Reshaping a nanobody against a bacterial DUF1499 protein

The starting design is a 126-residue nanobody that sits against a bacterial DUF1499 domain-containing protein, using all three CDR loops and part of its framework. Every structure and binding outcome here comes from a computer prediction, and none has been measured.

The target sequence: MRDLPPCPATPNCVSTQAVRSRQRMDPIPYAGPLRAARARMLAVLQALPRTRIVEEGADVLRAECHSLVFRFVDDVEIRFDDTAKLIHFRSASRLGRSDFGVNRERMDHLRKAFLGGS

The starting nanobody: EVQLLESGGGLVQAGDSLRLSCAASGRTISTYAYGWFRQAPGKEREFVAAISSSGDSTYYADSVKGRFTISRDNAKNTVYLQMNSLKPEDTAIYYCAAENLFPYSGGSYKDYEGYWGQGTQVTVSS

Residues are numbered sequentially along each chain, with no antibody numbering scheme. The binder's A33, F37, F47 and A50 gather around F70, in a loop of the target, while its E99 hydrogen bonds to the backbone of target L68, V69 and F70. CDR2 lies against target F72 and F100. CDR3 reaches across to the target helix carrying E105, R106 and H109, and to the target loop of L48, P49 and R50. Each step makes one or more substitutions in the parent, the best design so far.

The first step is G35M, in CDR1, and its predicted effect on binding is detrimental. The glycine only grazes target F70, and with methionine there the binder can no longer be placed reliably. A long side chain may not fit where there was just a hydrogen. The starting design remains the parent.

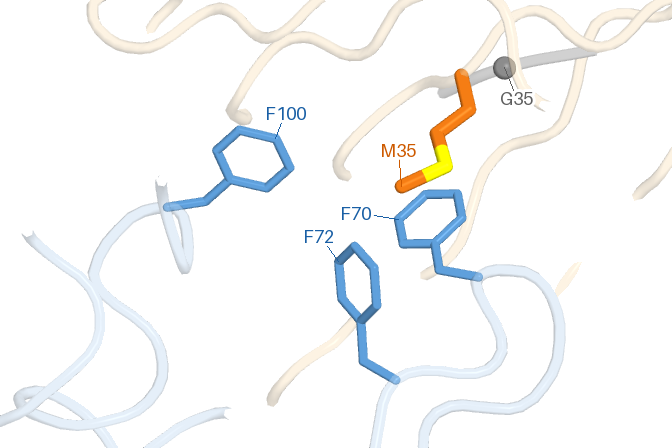
G35M beside target F70, F72 and F100, with the old residue in gray, the new one in orange and the target's residues in blue. Each close-up shows one of several predicted models, with close polar atoms joined by dashes; the text counts only contacts that most of the models share.

Once Y109T is introduced in CDR3, the modelled interaction stays about the same. The tyrosine rests on target A47, L48 and P49 and hydrogen bonds to the backbone of A47 and L48, whereas threonine makes no lasting contact. Elsewhere, binder Y104 picks up target L48 and R106, while binder T31 leaves target E105 and binder F102 leaves target L48. The gains may offset the losses, and the substitution is not kept.

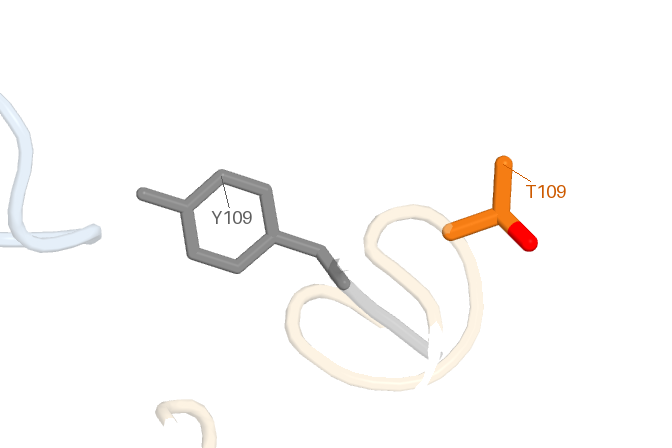
Y109T, with the old binder laid onto the new pose and no target residue near enough to draw.

Bearing Y109F, the binder is predicted to bind the target more strongly. Removing the hydroxyl gives up the backbone hydrogen bonds, but the ring stays on target L48 and P49 and trades A47 for the target's H109. This patch seems to value a nonpolar surface more than a hydrogen bond donor. The Y109F design becomes the parent.

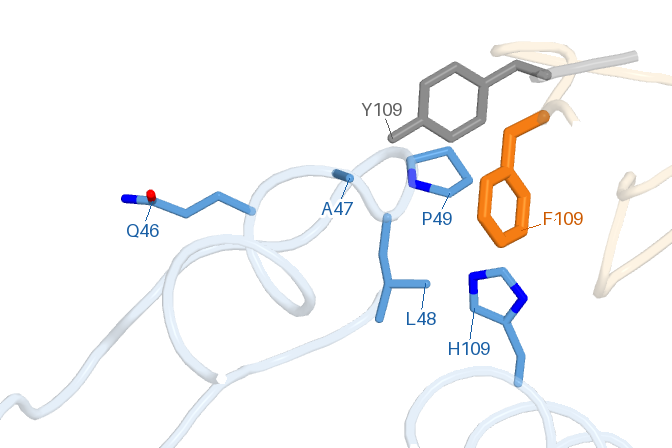
Y109F among target A47, L48, P49 and H109.

The computed effect of F102L, also in CDR3, is unfavorable. Phenylalanine spans target L48, E105, R106 and H109, while the smaller leucine reaches only target V102 and E105. Binder F109 also loses touch with target H109. Reduced coverage of the helix is a plausible cost in this parent, which keeps F102.

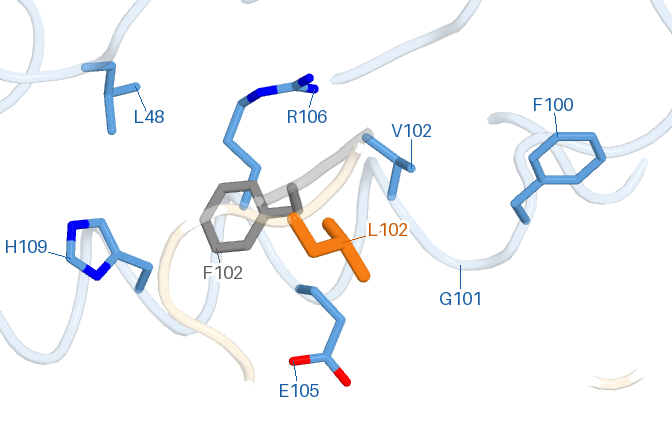
F102L with target L48, V102, E105, R106 and H109.

With S52I in CDR2, the predicted interaction persists at much the same strength. Serine touches target F100, and the larger, greasier isoleucine touches F72 as well. Nearby contacts shuffle: binder Y59 and E99 gain hydrogen bonds to target G96 and S67, but binder A33 slips off target F100 and binder L101 off target V102. The exchange looks roughly even, and the parent stands.

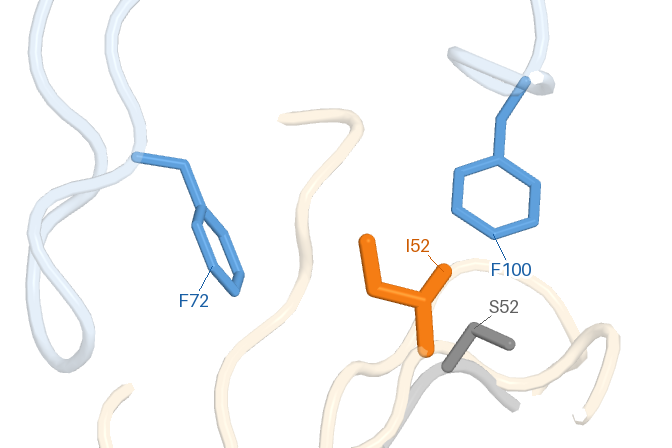
S52I beside target F72 and F100, with the old binder laid onto the new pose.

Carrying L101F, F102Y and Y104H together, the binder is expected to bind far less strongly. In the parent, L101 sits against target F72, F100 and V102, and the binder's F102 and Y104 lie along the helix. The variant has no dependable placement, so its contacts cannot be read. A ring at 101 might crowd the target's phenylalanines, but any of these CDR3 substitutions could be responsible, and all are dropped.

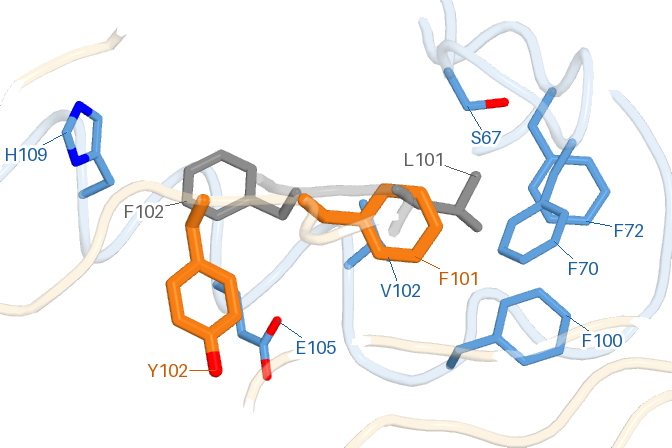
L101F and F102Y near target F70, F72, F100, V102, E105 and H109.

The combined effect of Y59E, F102D and Y112S on modelled binding is detrimental. In CDR2, glutamate at 59 keeps the tyrosine's hydrogen bond to the backbone of target S98 but loses its packing against F72, G96 and F100. Aspartate at 102 replaces a broad aromatic contact with a negative charge next to the target's E105, which is also negative.

In CDR3, S112 hydrogen bonds to target R50, which the tyrosine only brushed, and binder D111 gains a salt bridge to the same arginine. Lost packing and charge repulsion probably outweigh these gains, though their shares cannot be separated. The parent is unchanged.

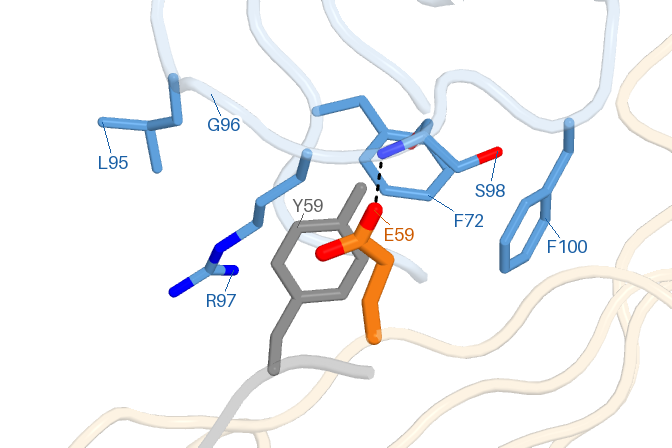
Y59E with target F72, L95, G96, S98 and F100.

Once Y112D is introduced, the computed interaction holds about steady. The tyrosine makes only glancing contact with target R50 and L68, and aspartate forms a salt bridge with R50. The charges are complementary, but pairing them also means shedding some bound water, which may cancel the benefit here. The parent keeps Y112.

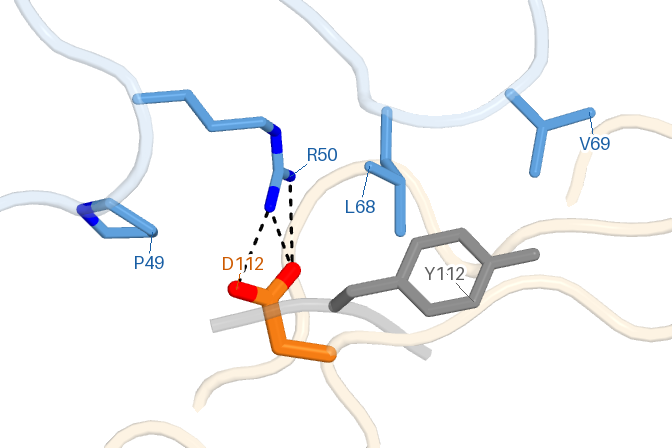
Y112D near target P49, R50, L68 and V69.

Bearing S52I, F102L and K110R, the binder has stronger predicted binding. I52 adds target F72 to the serine's contact with F100, and L102 covers target V102 and E105 in place of the phenylalanine's wider footprint. Binder Y59 and E99 again gain hydrogen bonds to target G96 and S67. At 110, in CDR3, neither lysine nor arginine touches the target consistently.

On this same parent, S52I alone was neutral and F102L alone was harmful. K110R may act indirectly, or the substitutions may work only in combination, and the contacts do not settle which. All three join Y109F in the new parent.

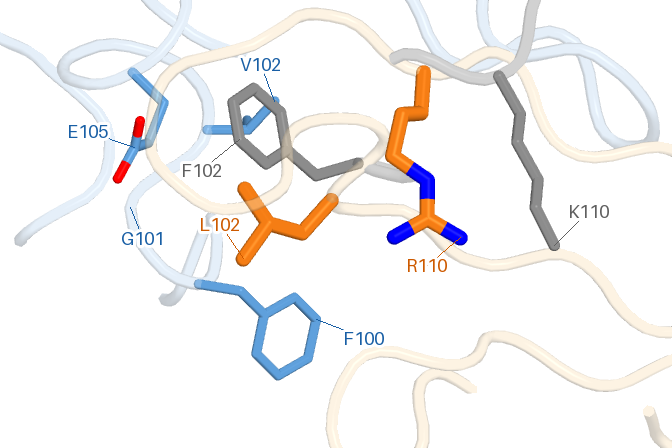
F102L and K110R with target F100, G101, V102 and E105, the old binder laid onto the new pose.

The effect of G35M on this parent is predicted to be severely detrimental. As before, glycine sits at the very edge of target F70, and methionine leaves the binder without a reliable position. The same direction in two backgrounds suggests that the space beside F70 needs to stay open. G35 stays.

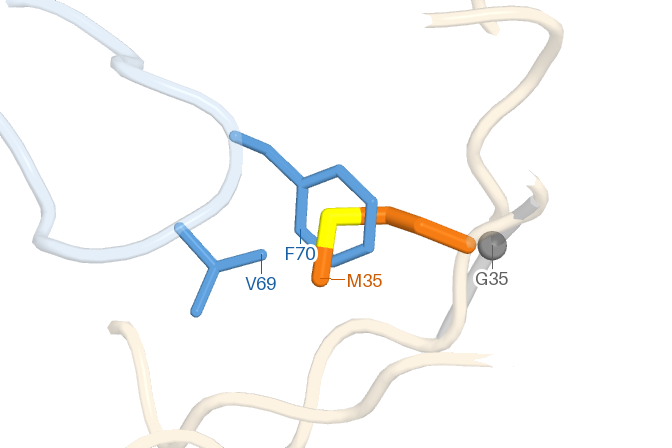
G35M beside target V69 and F70, with the variant laid onto the earlier design's pose.

When L101N, P103I and D111E enter CDR3 together, the modelled interaction weakens sharply. Leucine at 101 lies against target F72 and F100, while the polar asparagine leaves F72 and touches F100 and V102. Position 103 stays marginal, skimming target E105 instead of V102. E111 keeps the aspartate's salt bridge to target R50 and adds P49.

Binder T31 and I52 also lose target F100, as binder Y32 comes against F72 and F100. A polar amide disturbing this aromatic patch is a reasonable suspect, but it is never tested alone. None of the three is kept.

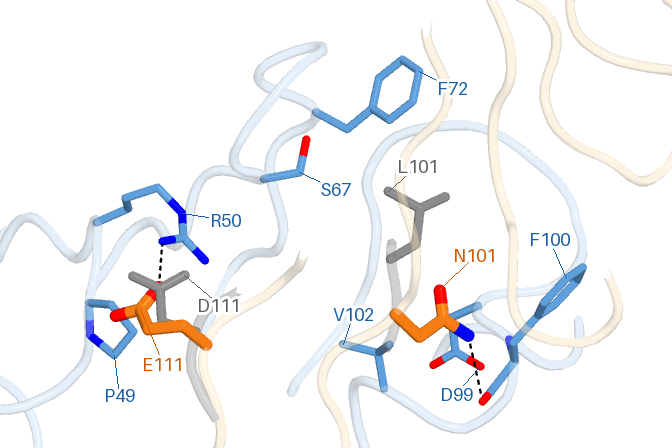
L101N and D111E with target P49, R50, F72, F100 and V102.

With S105T in CDR3, the binder is expected to bind with essentially unchanged strength. Neither serine nor threonine holds a contact with the target, so the extra methyl group presumably has little to act on. Binder L102 gains target F100, binder F109 loses target H109, and the parent stays as it is.

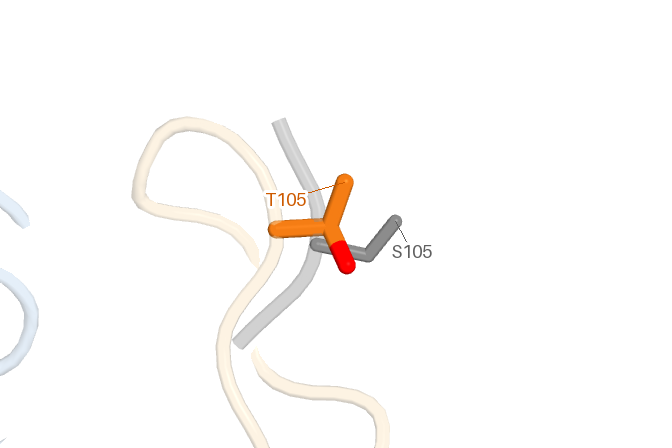
S105T, with no target residue close enough to be shown.

The effect of Y112D on the current parent's predicted binding is favorable. A tyrosine that scarcely reaches target L68 becomes an aspartate paired with target R50. Binder D111 gives up its own salt bridge to that arginine, and binder L102 gains target F100.

The same substitution made the same bridge earlier with no benefit, so the bridge alone cannot explain the gain. Perhaps the substitutions adopted since then seat CDR3 so that 112 is the better place for the charge. Y112D is carried forward.

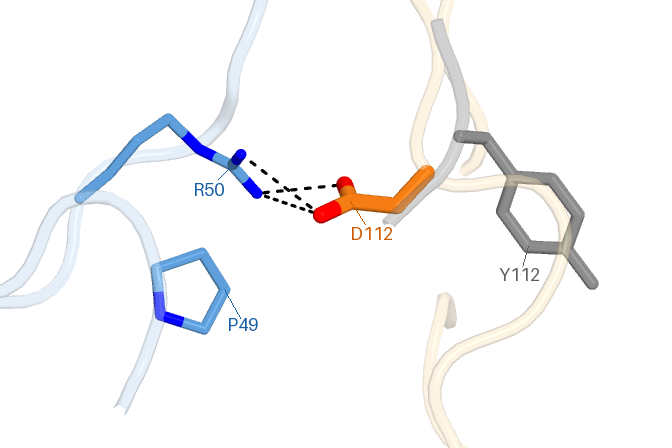
Y112D beside target P49 and R50.

Once Y59L is introduced, the computed interaction weakens. The tyrosine lies against target F72 and L95 and hydrogen bonds to the backbone of G96, whereas leucine keeps only L95. Being hydrophobic is apparently not enough at this CDR2 position, where the ring's reach and the hydroxyl may both be useful. Y59 is retained.

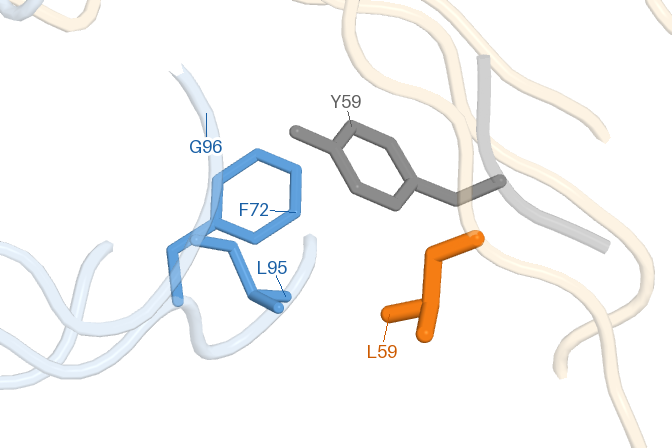
Y59L with target F72, L95 and G96.

Bearing F109I, the binder is predicted to hold the target about as well as the parent does. The ring touches target L48 and P49, and isoleucine keeps P49 alone, while binder I52 regains target F72. Read alongside the tyrosine and threonine versions, this suggests that 109 benefits from a nonpolar side chain but need not be aromatic. The parent keeps F109.

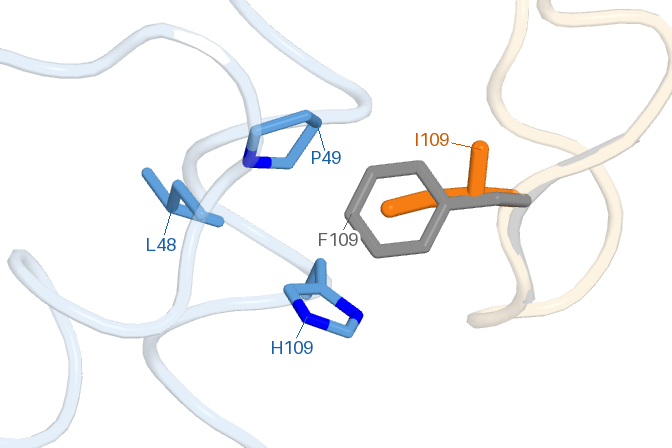
F109I near target L48, P49 and H109.

The modelled effect of A33S, in CDR1, is strongly detrimental. Alanine and serine both touch target F70. Elsewhere, binder I52 gains target F72, and the backbone of binder G107 loses a hydrogen bond to target H109. These modest shifts do not fully explain so large a drop, though burying a hydroxyl against a phenylalanine ring could be costly. A33 stays.

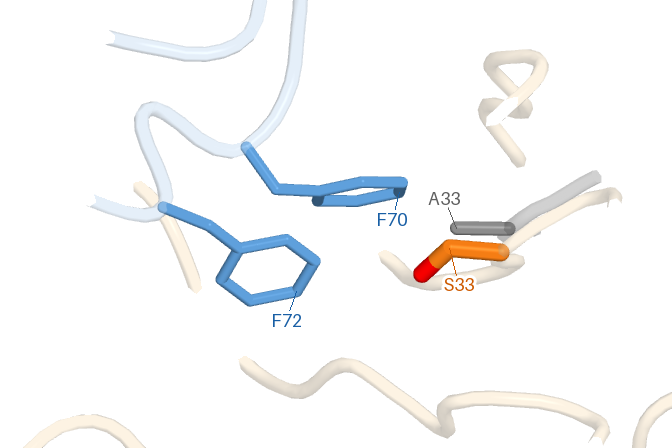
A33S beside target F70 and F72.

The best design overall carries S52I, F102L, Y109F, K110R and Y112D. Its predicted binding is far better than that of the starting design, with moderate confidence in the modelled interface.

Its sequence: EVQLLESGGGLVQAGDSLRLSCAASGRTISTYAYGWFRQAPGKEREFVAAIISSGDSTYYADSVKGRFTISRDNAKNTVYLQMNSLKPEDTAIYYCAAENLLPYSGGSFRDDEGYWGQGTQVTVSS

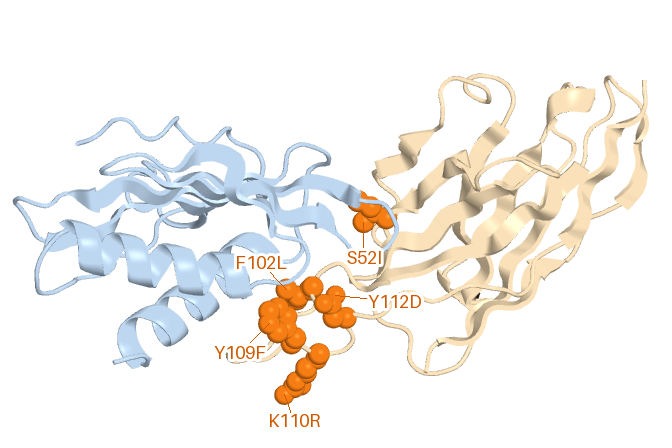
The whole final complex, with the target in pale blue, the binder in pale orange and the side chains that differ from the start as orange spheres.

For this target, the predictions favor a close, nonpolar fit around its V69, F70, F72 and F100. The binder's A33, F37, F47, A50 and W116 enclose the first two, and E99 holds the backbone of that loop, although of these only A33 was varied. Alanine at 33 and glycine at 35 are preferred to a hydroxyl at the first or bulk at the second. Around target F72 and F100, the favored binder has leucine at 101 and a tyrosine at 59 that both packs and hydrogen bonds.

Along the rest of CDR3, the predictions favor a nonpolar residue at 109 against target P49 and, in the right background, aspartate at 112 facing target R50. The target helix is covered by binder Y104 and a hydrophobic residue at 102, where leucine came out ahead only in company with I52 and R110. An acid beside target E105 and a polar residue at binder position 101 look worth avoiding, though each appeared only with other substitutions. Because the same substitution can fare differently in different parents, each of these preferences is best judged in the design that will carry it.